# A nanobody interface on a helix-turn-helix protein

The target is a helix-turn-helix protein, possibly one domain of a longer chain.

Target sequence: MNHVKRMLYGSLSQKYSNKEIADKLGMGVGTITKYFSRDGTPKNMTLETLYKLADMAGVVISFTFKDIPE

Starting nanobody, numbered sequentially along the chain: QVQLQESGGGLVQPGGSLRLSCAASGDVQGIVAWGWYRQSPGKQRELVATIFKGGIILHVYSVKGRFTISRENAKNAWYLQMNSLKPEDTGVYYCHASTGNFRESWGQGTQVTVSS

Structures and outcomes here are computed, not measured: each statement about binding is a prediction resting on how well a modelled interface scores.

## CDR2 along the target's strand

The first step makes two neighbouring mutations in CDR2 of the starting design, L58M and H59M. L58 sits against target residues V4, L8, V59 and I61, while H59 holds target V60 through a hydrogen bond between the two backbones. Predicted affinity class for L58M + H59M: improved. Both mutations are carried forward. M58 keeps the nonpolar contacts of L58 and adds target M7; M59 keeps the backbone pairing with V60. Y61 of the binder, however, loses its hydrogen bond to target D55. A plausible reason for the gain is that methionine, long and nonpolar, suits this greasy surface, though the step does not separate the two mutations.

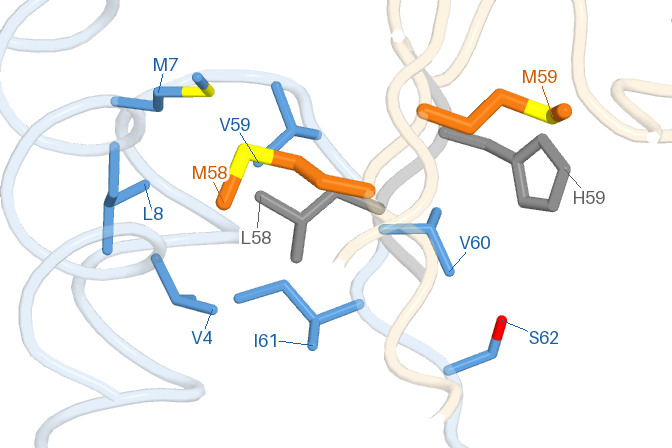
Close-up of L58M and H59M, with the old side chains in gray, the new ones in orange and target residues, among them V4, M7, L8, V59 and V60, in blue. The close-ups each come from a single predicted structure, whose polar contacts are dashed; the text goes by what most predictions agree on, which may be fewer bonds.

The next step combines M58F in CDR2 with S98T in CDR3. M58 lies against target V4, M7, L8, V59 and I61, and S98 makes only slight contact with target H3 and M7. Computed for M58F + S98T: weaker binding to the target than the best design so far, which therefore stands. F58 still meets V4, L8, V59 and I61 but no longer M7, and the neighbouring I56 loses V4. T98 remains a marginal neighbour of H3. Y61 regains its hydrogen bond to D55, yet this does not offset the predicted loss. The rigid aromatic ring may fit this pocket less well than flexible methionine.

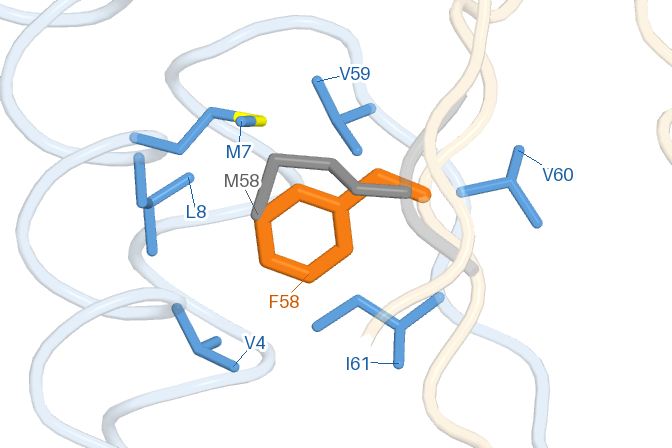
Close-up of M58F, with target residues V4, M7, L8, V59, V60 and I61.

A33V in CDR1 is then paired with I57H in CDR2. A33 only grazes target M7, and I57 is held by a backbone-to-backbone hydrogen bond with target S62. It would seem from the model that A33V + I57H leaves affinity for the target about where it was, so neither mutation is kept. V33 now makes nonpolar contact with M7 and also reaches H3, while H57 retains the S62 backbone bond. Elsewhere, Y61 regains D55 and M58 loses V4. The contacts thus change in both directions, which may be why the prediction barely moves.

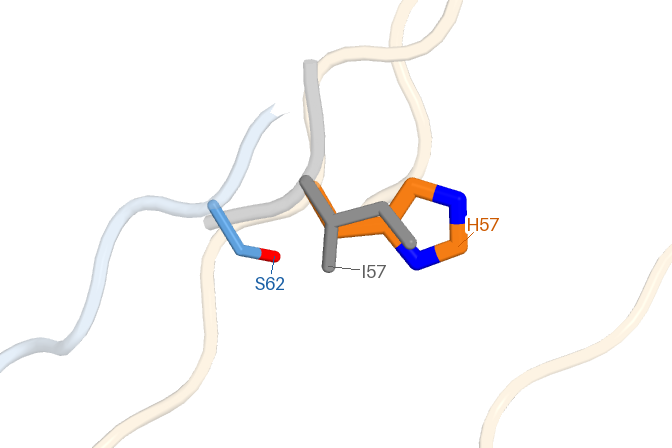
Close-up of I57H, with target residue S62.

## CDR2 and CDR3 around the target's helix residues

I56T in CDR2 comes together with F102L in CDR3. I56 rests against target V4 and F63; F102 covers target N2, H3 and R6. In silico, I56T + F102L should lower affinity for the target, and the best design so far is unchanged. T56 keeps F63 and gains hydrogen bonds to target D67 from both its backbone and its side chain, but it gives up V4. L102 keeps H3 and R6 and loses N2. G55 also loses its backbone bond with target T64. One inference is that new polar contacts with D67 do not repay the nonpolar surface lost, though the two mutations cannot be told apart.

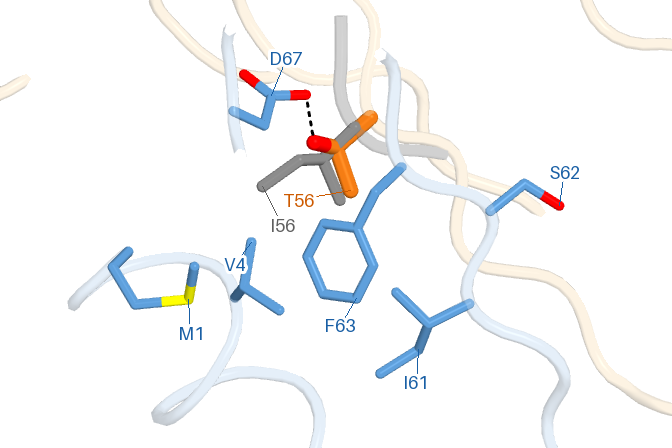
Close-up of I56T, with target residues including V4, I61, F63 and D67.

The following step changes two aromatic residues, F52Y in CDR2 and F102I in CDR3. F52 lies against target H3, V4 and M7, and F102 against N2, H3 and R6. In the F52Y + F102I variant, predicted recognition of the target is much poorer, and both phenylalanines stay. The model does not settle on a dependable placement for this variant, so its new contacts cannot be read. Losing an aromatic ring at 102 and adding a hydroxyl at 52 could each contribute, and nothing here separates them.

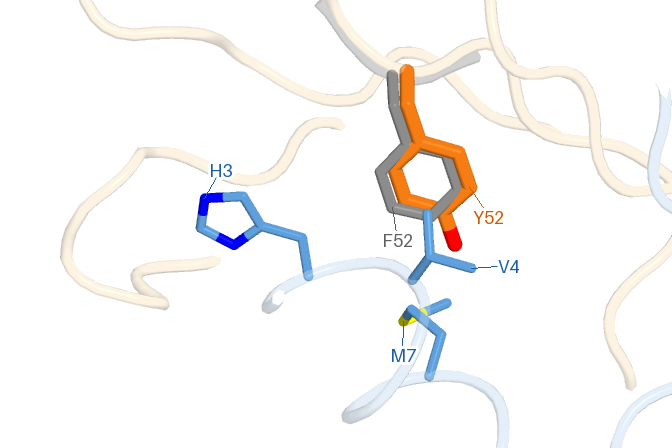
Close-up of F52Y, with target residues H3, V4 and M7.

Three CDR2 mutations come next: G55M, I57V and M59Y. In the best design so far, G55, I57 and M59 form backbone-to-backbone hydrogen bonds with target T64, S62 and V60 respectively. Predicted affinity class for G55M + I57V + M59Y: compromised. None of the three is kept. All the backbone bonds survive, M55 adds a contact with target F65, and Y61 regains its hydrogen bond to D55. On paper the interface looks no poorer, so the listed contacts do not explain the predicted loss.

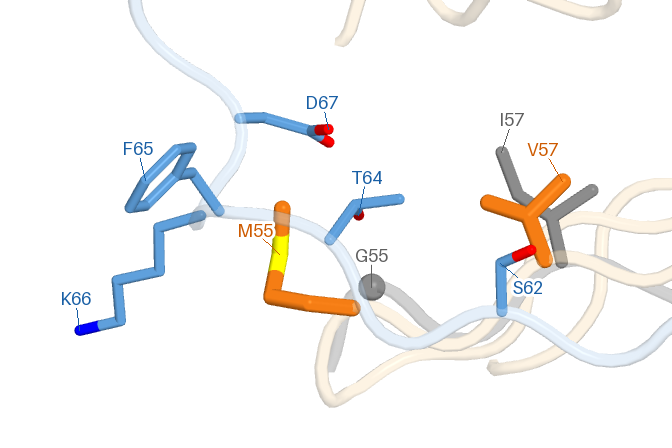
Close-up of G55M and I57V, with target residues S62, T64, F65, K66 and D67.

G54D and I56L in CDR2 are now joined by F102L in CDR3. G54 has only marginal contact with target D67 and P69, I56 lies against V4 and F63, and F102 against N2, H3 and R6. Computed for G54D + I56L + F102L: much weaker binding to the target, leaving the best design so far in place. D54 sits at the margin of F63, D67 and I68. L56 keeps F63 and picks up I61 but loses V4, while L102 trades N2 for R38. M58 also loses M7 and I61, and T99 loses its backbone hydrogen bond to H3. Placing a negative charge near the target's own D67 is a likely liability, but the losses are spread too widely to blame one mutation.

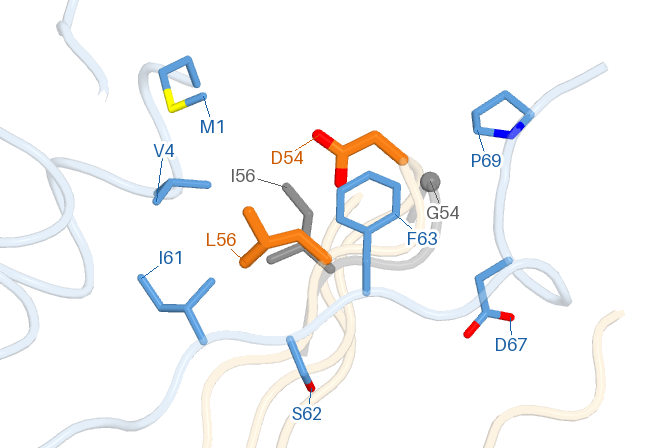
Close-up of I56L and G54D, with target residues including V4, I61, F63, D67 and P69.

The next variant carries A33L in CDR1 with I57A and M58H in CDR2. A33 grazes target M7, I57 pairs with S62 through the backbone, and M58 sits among V4, M7, L8, V59 and I61. It would seem from the computation that A33L + I57A + M58H leaves affinity for the target far lower, so all three are dropped. The modelled placement is too uncertain to give new contacts. Polar histidine in the nonpolar setting of M58 is a reasonable suspect, though only a suspect, since three positions change together.

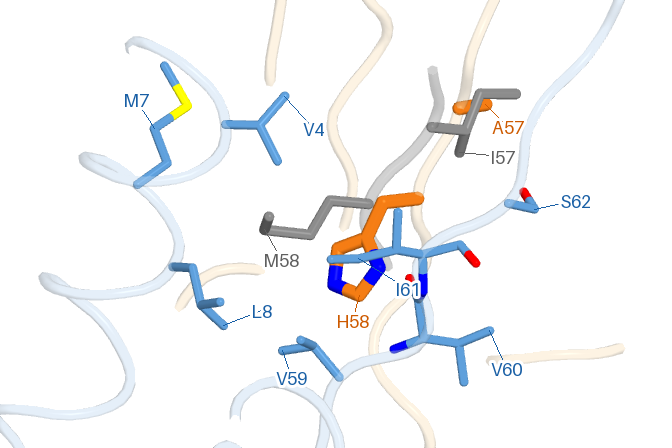
Close-up of M58H and I57A, laid onto the earlier design's pose, with target residues including V4, M7, L8, V59 and I61.

I57T in CDR2 is then tried with F102Y in CDR3. I57 contributes its backbone bond to S62, and F102 its contacts with N2, H3 and R6. In silico, I57T + F102Y should not appreciably alter affinity for the target, and the best design so far is retained. T57 keeps the S62 bond. Y102 stays against H3 and R6 but loses N2, and framework residue K64 loses its contact with target V60. Tyrosine preserves an aromatic ring at 102, which may help explain why the change costs so little.

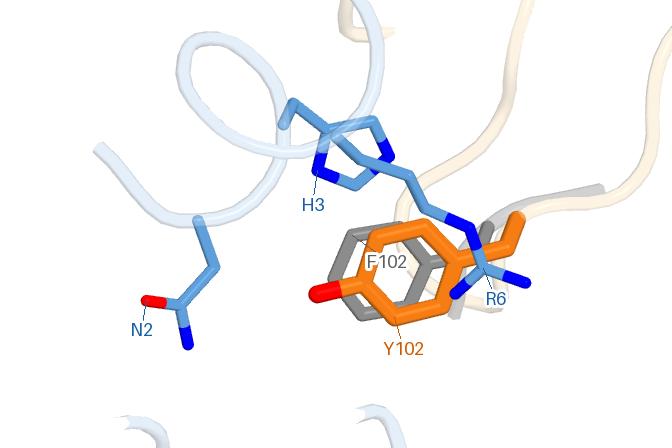
Close-up of F102Y, with target residues N2, H3 and R6.

F52Y returns, this time with G54H, both in CDR2. F52 meets H3, V4 and M7, and G54 lies only at the edge of D67 and P69. In the F52Y + G54H variant, predicted recognition of the target is much poorer. Neither mutation is carried forward. Y52 keeps every listed neighbour of F52, and H54 comes slightly near target I68. The contact pattern therefore does not account for so large a drop. The hydroxyl that tyrosine brings close to nonpolar V4 and M7 is one possible cause, with G54H another.

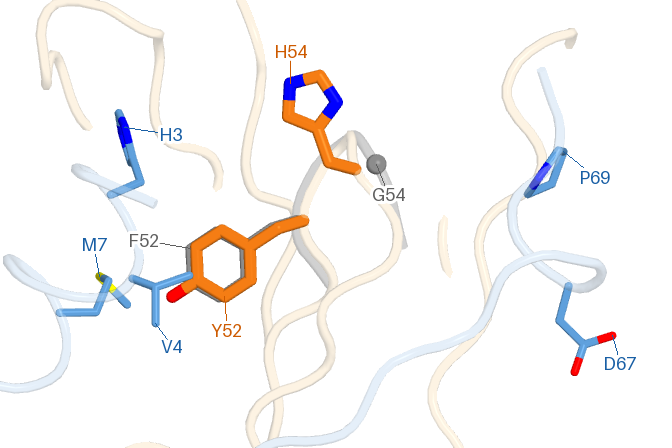
Close-up of F52Y and G54H, with target residues H3, V4, M7, D67 and P69.

## The CDR2 backbone and the CDR3 loop

K53Y and M59V, again in CDR2, form the next step. K53 has no steady contact with the target, while M59 pairs with V60 through the backbone. Predicted affinity class for K53Y + M59V: compromised. The best design so far keeps K53 and M59. Y53 gains only a marginal contact with I68, and V59 retains the V60 bond. Y61 recovers D55, but M58 loses M7 and framework residue Q44 loses target Q14. Valine is shorter than methionine and offers less nonpolar surface, a possible though unisolated reason.

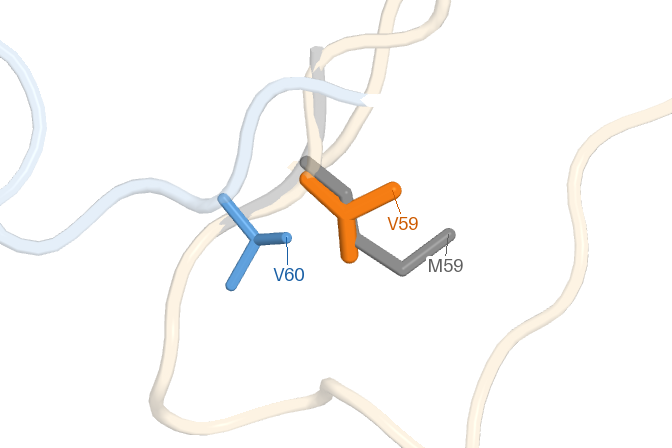
Close-up of M59V, with target residue V60.

I57F in CDR2 is combined with G100K in CDR3. I57 contributes its backbone bond to S62, and G100 just grazes H3. Computed for I57F + G100K: tighter binding to the target. F57 and K100 both join the best design so far. F57 keeps the backbone bond and now also lays its side chain against S62; K100 remains marginal to H3. Y61 regains its hydrogen bond to D55 and its contacts with G58 and V59. The larger side chain at 57 probably helps by covering more of the target, whereas the contacts give no clear role to K100.

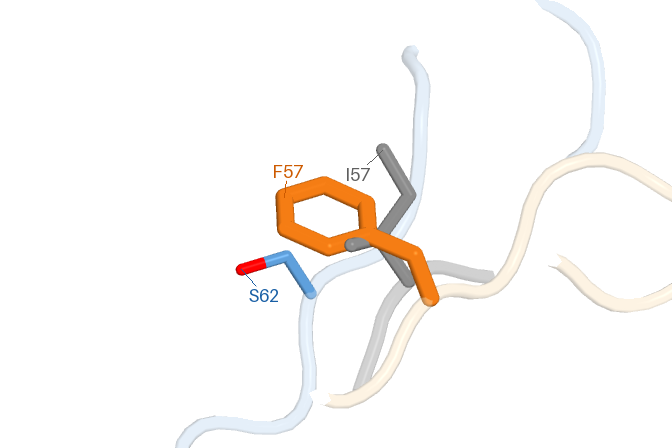
Close-up of I57F, with target residue S62.

The next step spans three loops: V32P in CDR1, I56V in CDR2 and F102N in CDR3. V32 touches H3, I56 rests against V4 and F63, and F102 covers N2, H3 and R6. It would seem from the model that V32P + I56V + F102N leaves affinity for the target lower, so the three are set aside. P32 keeps H3, and V56 keeps both V4 and F63. N102 gains a hydrogen bond to R6 but loses N2 and H3, while T99 loses its backbone bond to H3. Replacing an aromatic ring with a small polar side chain at 102 is the likeliest cost, though the step does not prove it.

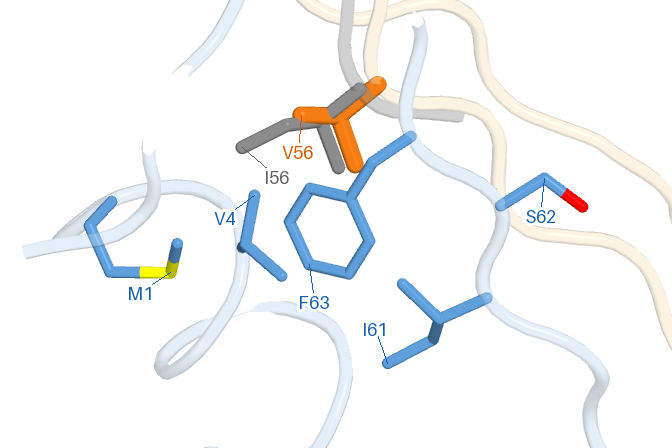
Close-up of I56V, with target residues M1, V4, I61, S62 and F63.

G55T in CDR2 is paired with F102L in CDR3. G55 bonds backbone to backbone with T64, and F102 lies against N2, H3 and R6. In silico, G55T + F102L should markedly lower affinity for the target; the best design so far keeps G55 and F102. T55 retains the backbone bond and adds side-chain contact with T64, while L102 loses N2. The lost aromatic ring may matter, but this modest change in contacts does not explain the size of the drop.

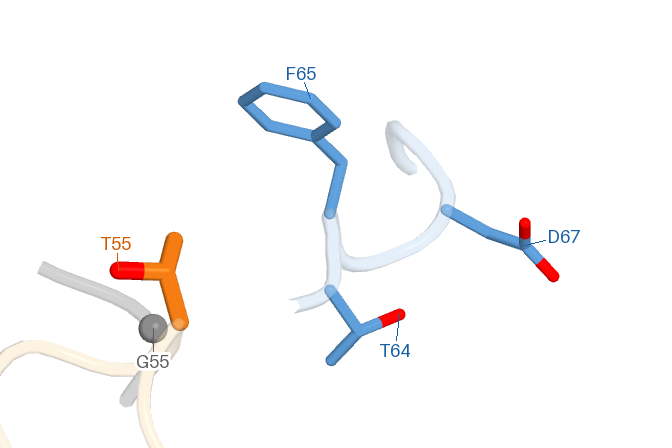
Close-up of G55T, with target residues T64, F65 and D67.

Two histidines enter CDR2 through G54H and M59H, the second restoring the starting residue. G54 now has no steady contact with the target, and M59 has its backbone bond with V60. In the G54H + M59H variant, predicted recognition of the target is poorer, and neither histidine is kept. H59 preserves the bond and adds side-chain contact with V60; H54 only grazes D67 and I68. Meanwhile F57 loses S62, Y61 loses V59 and K64 loses V60. Histidine's greater polarity may suit this strand less than methionine does, but G54H could share the blame.

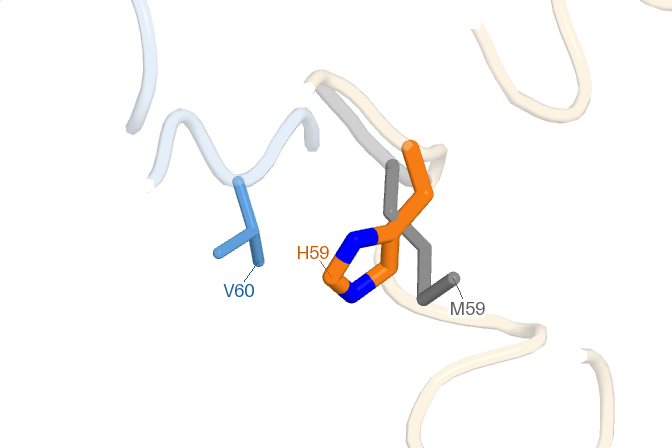
Close-up of M59H, with target residue V60.

## CDR2 and CDR3 together

I56V is tried again, now with S98V and K100H in CDR3. I56 meets V4 and F63, S98 makes slight contact with H3 and M7, and K100 grazes H3. Predicted affinity class for I56V + S98V + K100H: improved. All three mutations enter the best design so far. V56 holds the same neighbours as I56, V98 now rests firmly against H3, and H100 remains marginal to it. The nonpolar side chain at 98 is the most visible gain and may contribute, but the three mutations are not separated.

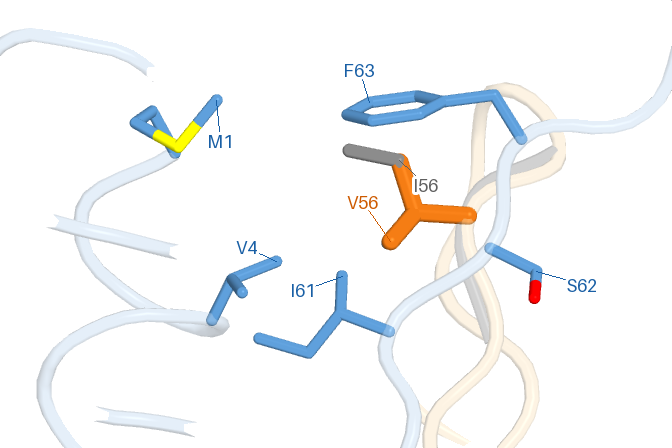
Close-up of I56V, with target residues M1, V4, I61, S62 and F63.

T50V and M59W alter CDR2 next. T50 lies against M7, and M59 pairs with V60 through the backbone. Computed for T50V + M59W: weaker binding to the target, so T50 and M59 remain. V50 keeps M7 and W59 keeps the V60 bond, but F57 loses S62 and K64 loses V60. Tryptophan's bulk may disturb these neighbours, although T50V cannot be excluded as a cause.

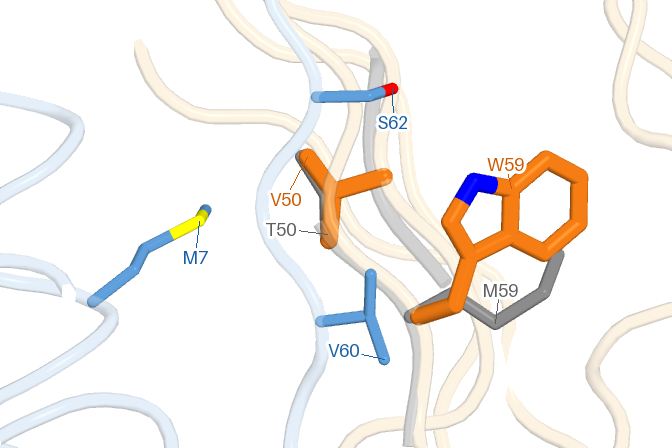
Close-up of M59W and T50V, with target residues M7, V60 and S62.

M58L in CDR2 is joined by F102Y and E104T in CDR3. M58 meets V4, L8, V59 and I61, F102 covers N2, H3 and R6, and E104 has no steady contact. It would seem from the computation that M58L + F102Y + E104T leaves affinity for the target lower, and none of the three is adopted. L58 gains M7 but loses V4, Y102 keeps its neighbours, and T104 still touches nothing steadily. Framework residue L47 gains V59, while V98 loses H3. The loss of nonpolar contact at V4 and H3 may outweigh the gains.

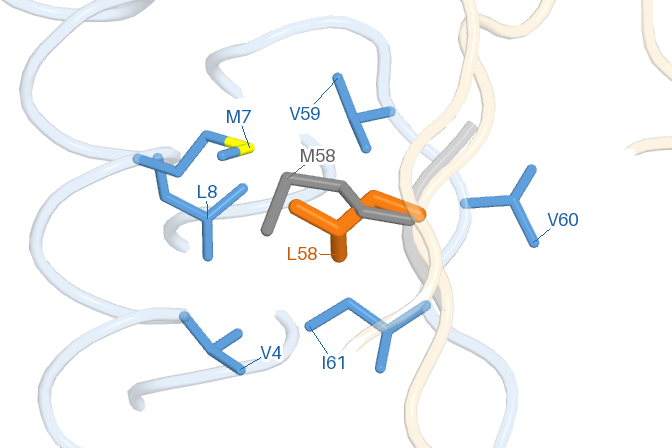
Close-up of M58L, with target residues V4, M7, L8, V59, V60 and I61.

The overall best design is the one carrying I56V, I57F, L58M, H59M, S98V and G100H relative to the start. It is predicted to bind far better than the starting nanobody, with a confidently modelled interface.

Final sequence: QVQLQESGGGLVQPGGSLRLSCAASGDVQGIVAWGWYRQSPGKQRELVATIFKGGVFMMVYSVKGRFTISRENAKNAWYLQMNSLKPEDTGVYYCHAVTHNFRESWGQGTQVTVSS

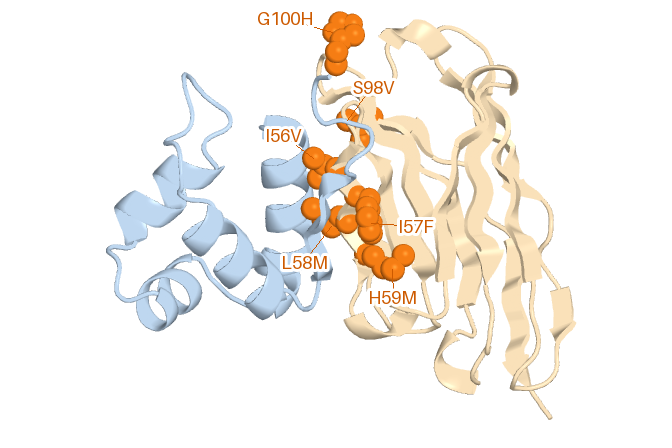
The whole final complex, with the target in pale blue, the binder in pale orange and the side chains that differ from the start as orange spheres.

## What this target wants from a binder

The predictions favor a CDR2 that pairs with the target's strand through its backbone while turning nonpolar side chains toward V4, M7, L8, V59, I61 and F63. The backbone bonds from positions 55, 57 and 59 to T64, S62 and V60 persist in many weaker variants, so they seem useful but not sufficient.

Side chains make the difference. Methionine is favored at 58, where phenylalanine, leucine and histidine all appear in losing combinations, and at 59, where tyrosine, valine, histidine and tryptophan do. At 57, phenylalanine arrives with a predicted gain; threonine and histidine appear in neutral combinations, valine and alanine in losing ones. Position 56 wants a nonpolar side chain that reaches both V4 and F63. Valine does so, though it appears in one losing and one winning combination, whereas threonine and leucine lose V4.

Phenylalanine at 52 is worth keeping, since both variants with tyrosine fall sharply. Phenylalanine is also the safest choice at 102, against N2, H3 and R6. Tyrosine there is neutral in one combination and part of a loss in another, while leucine, isoleucine and asparagine occur only in losing ones. At 98, valine's contact with H3 looks favorable. Lysine and then histidine at 100 accompany gains, but their slight contacts leave their own value uncertain.

The predictions advise against replacing the glycines at 54 and 55, as every variant that does so is weaker, and against placing polar groups where CDR2 meets the nonpolar surface. Y61, never mutated here, deserves preserving for its contacts with D55, G58, V59 and V60. Because every step combines mutations, these preferences are best treated as hypotheses to test one position at a time.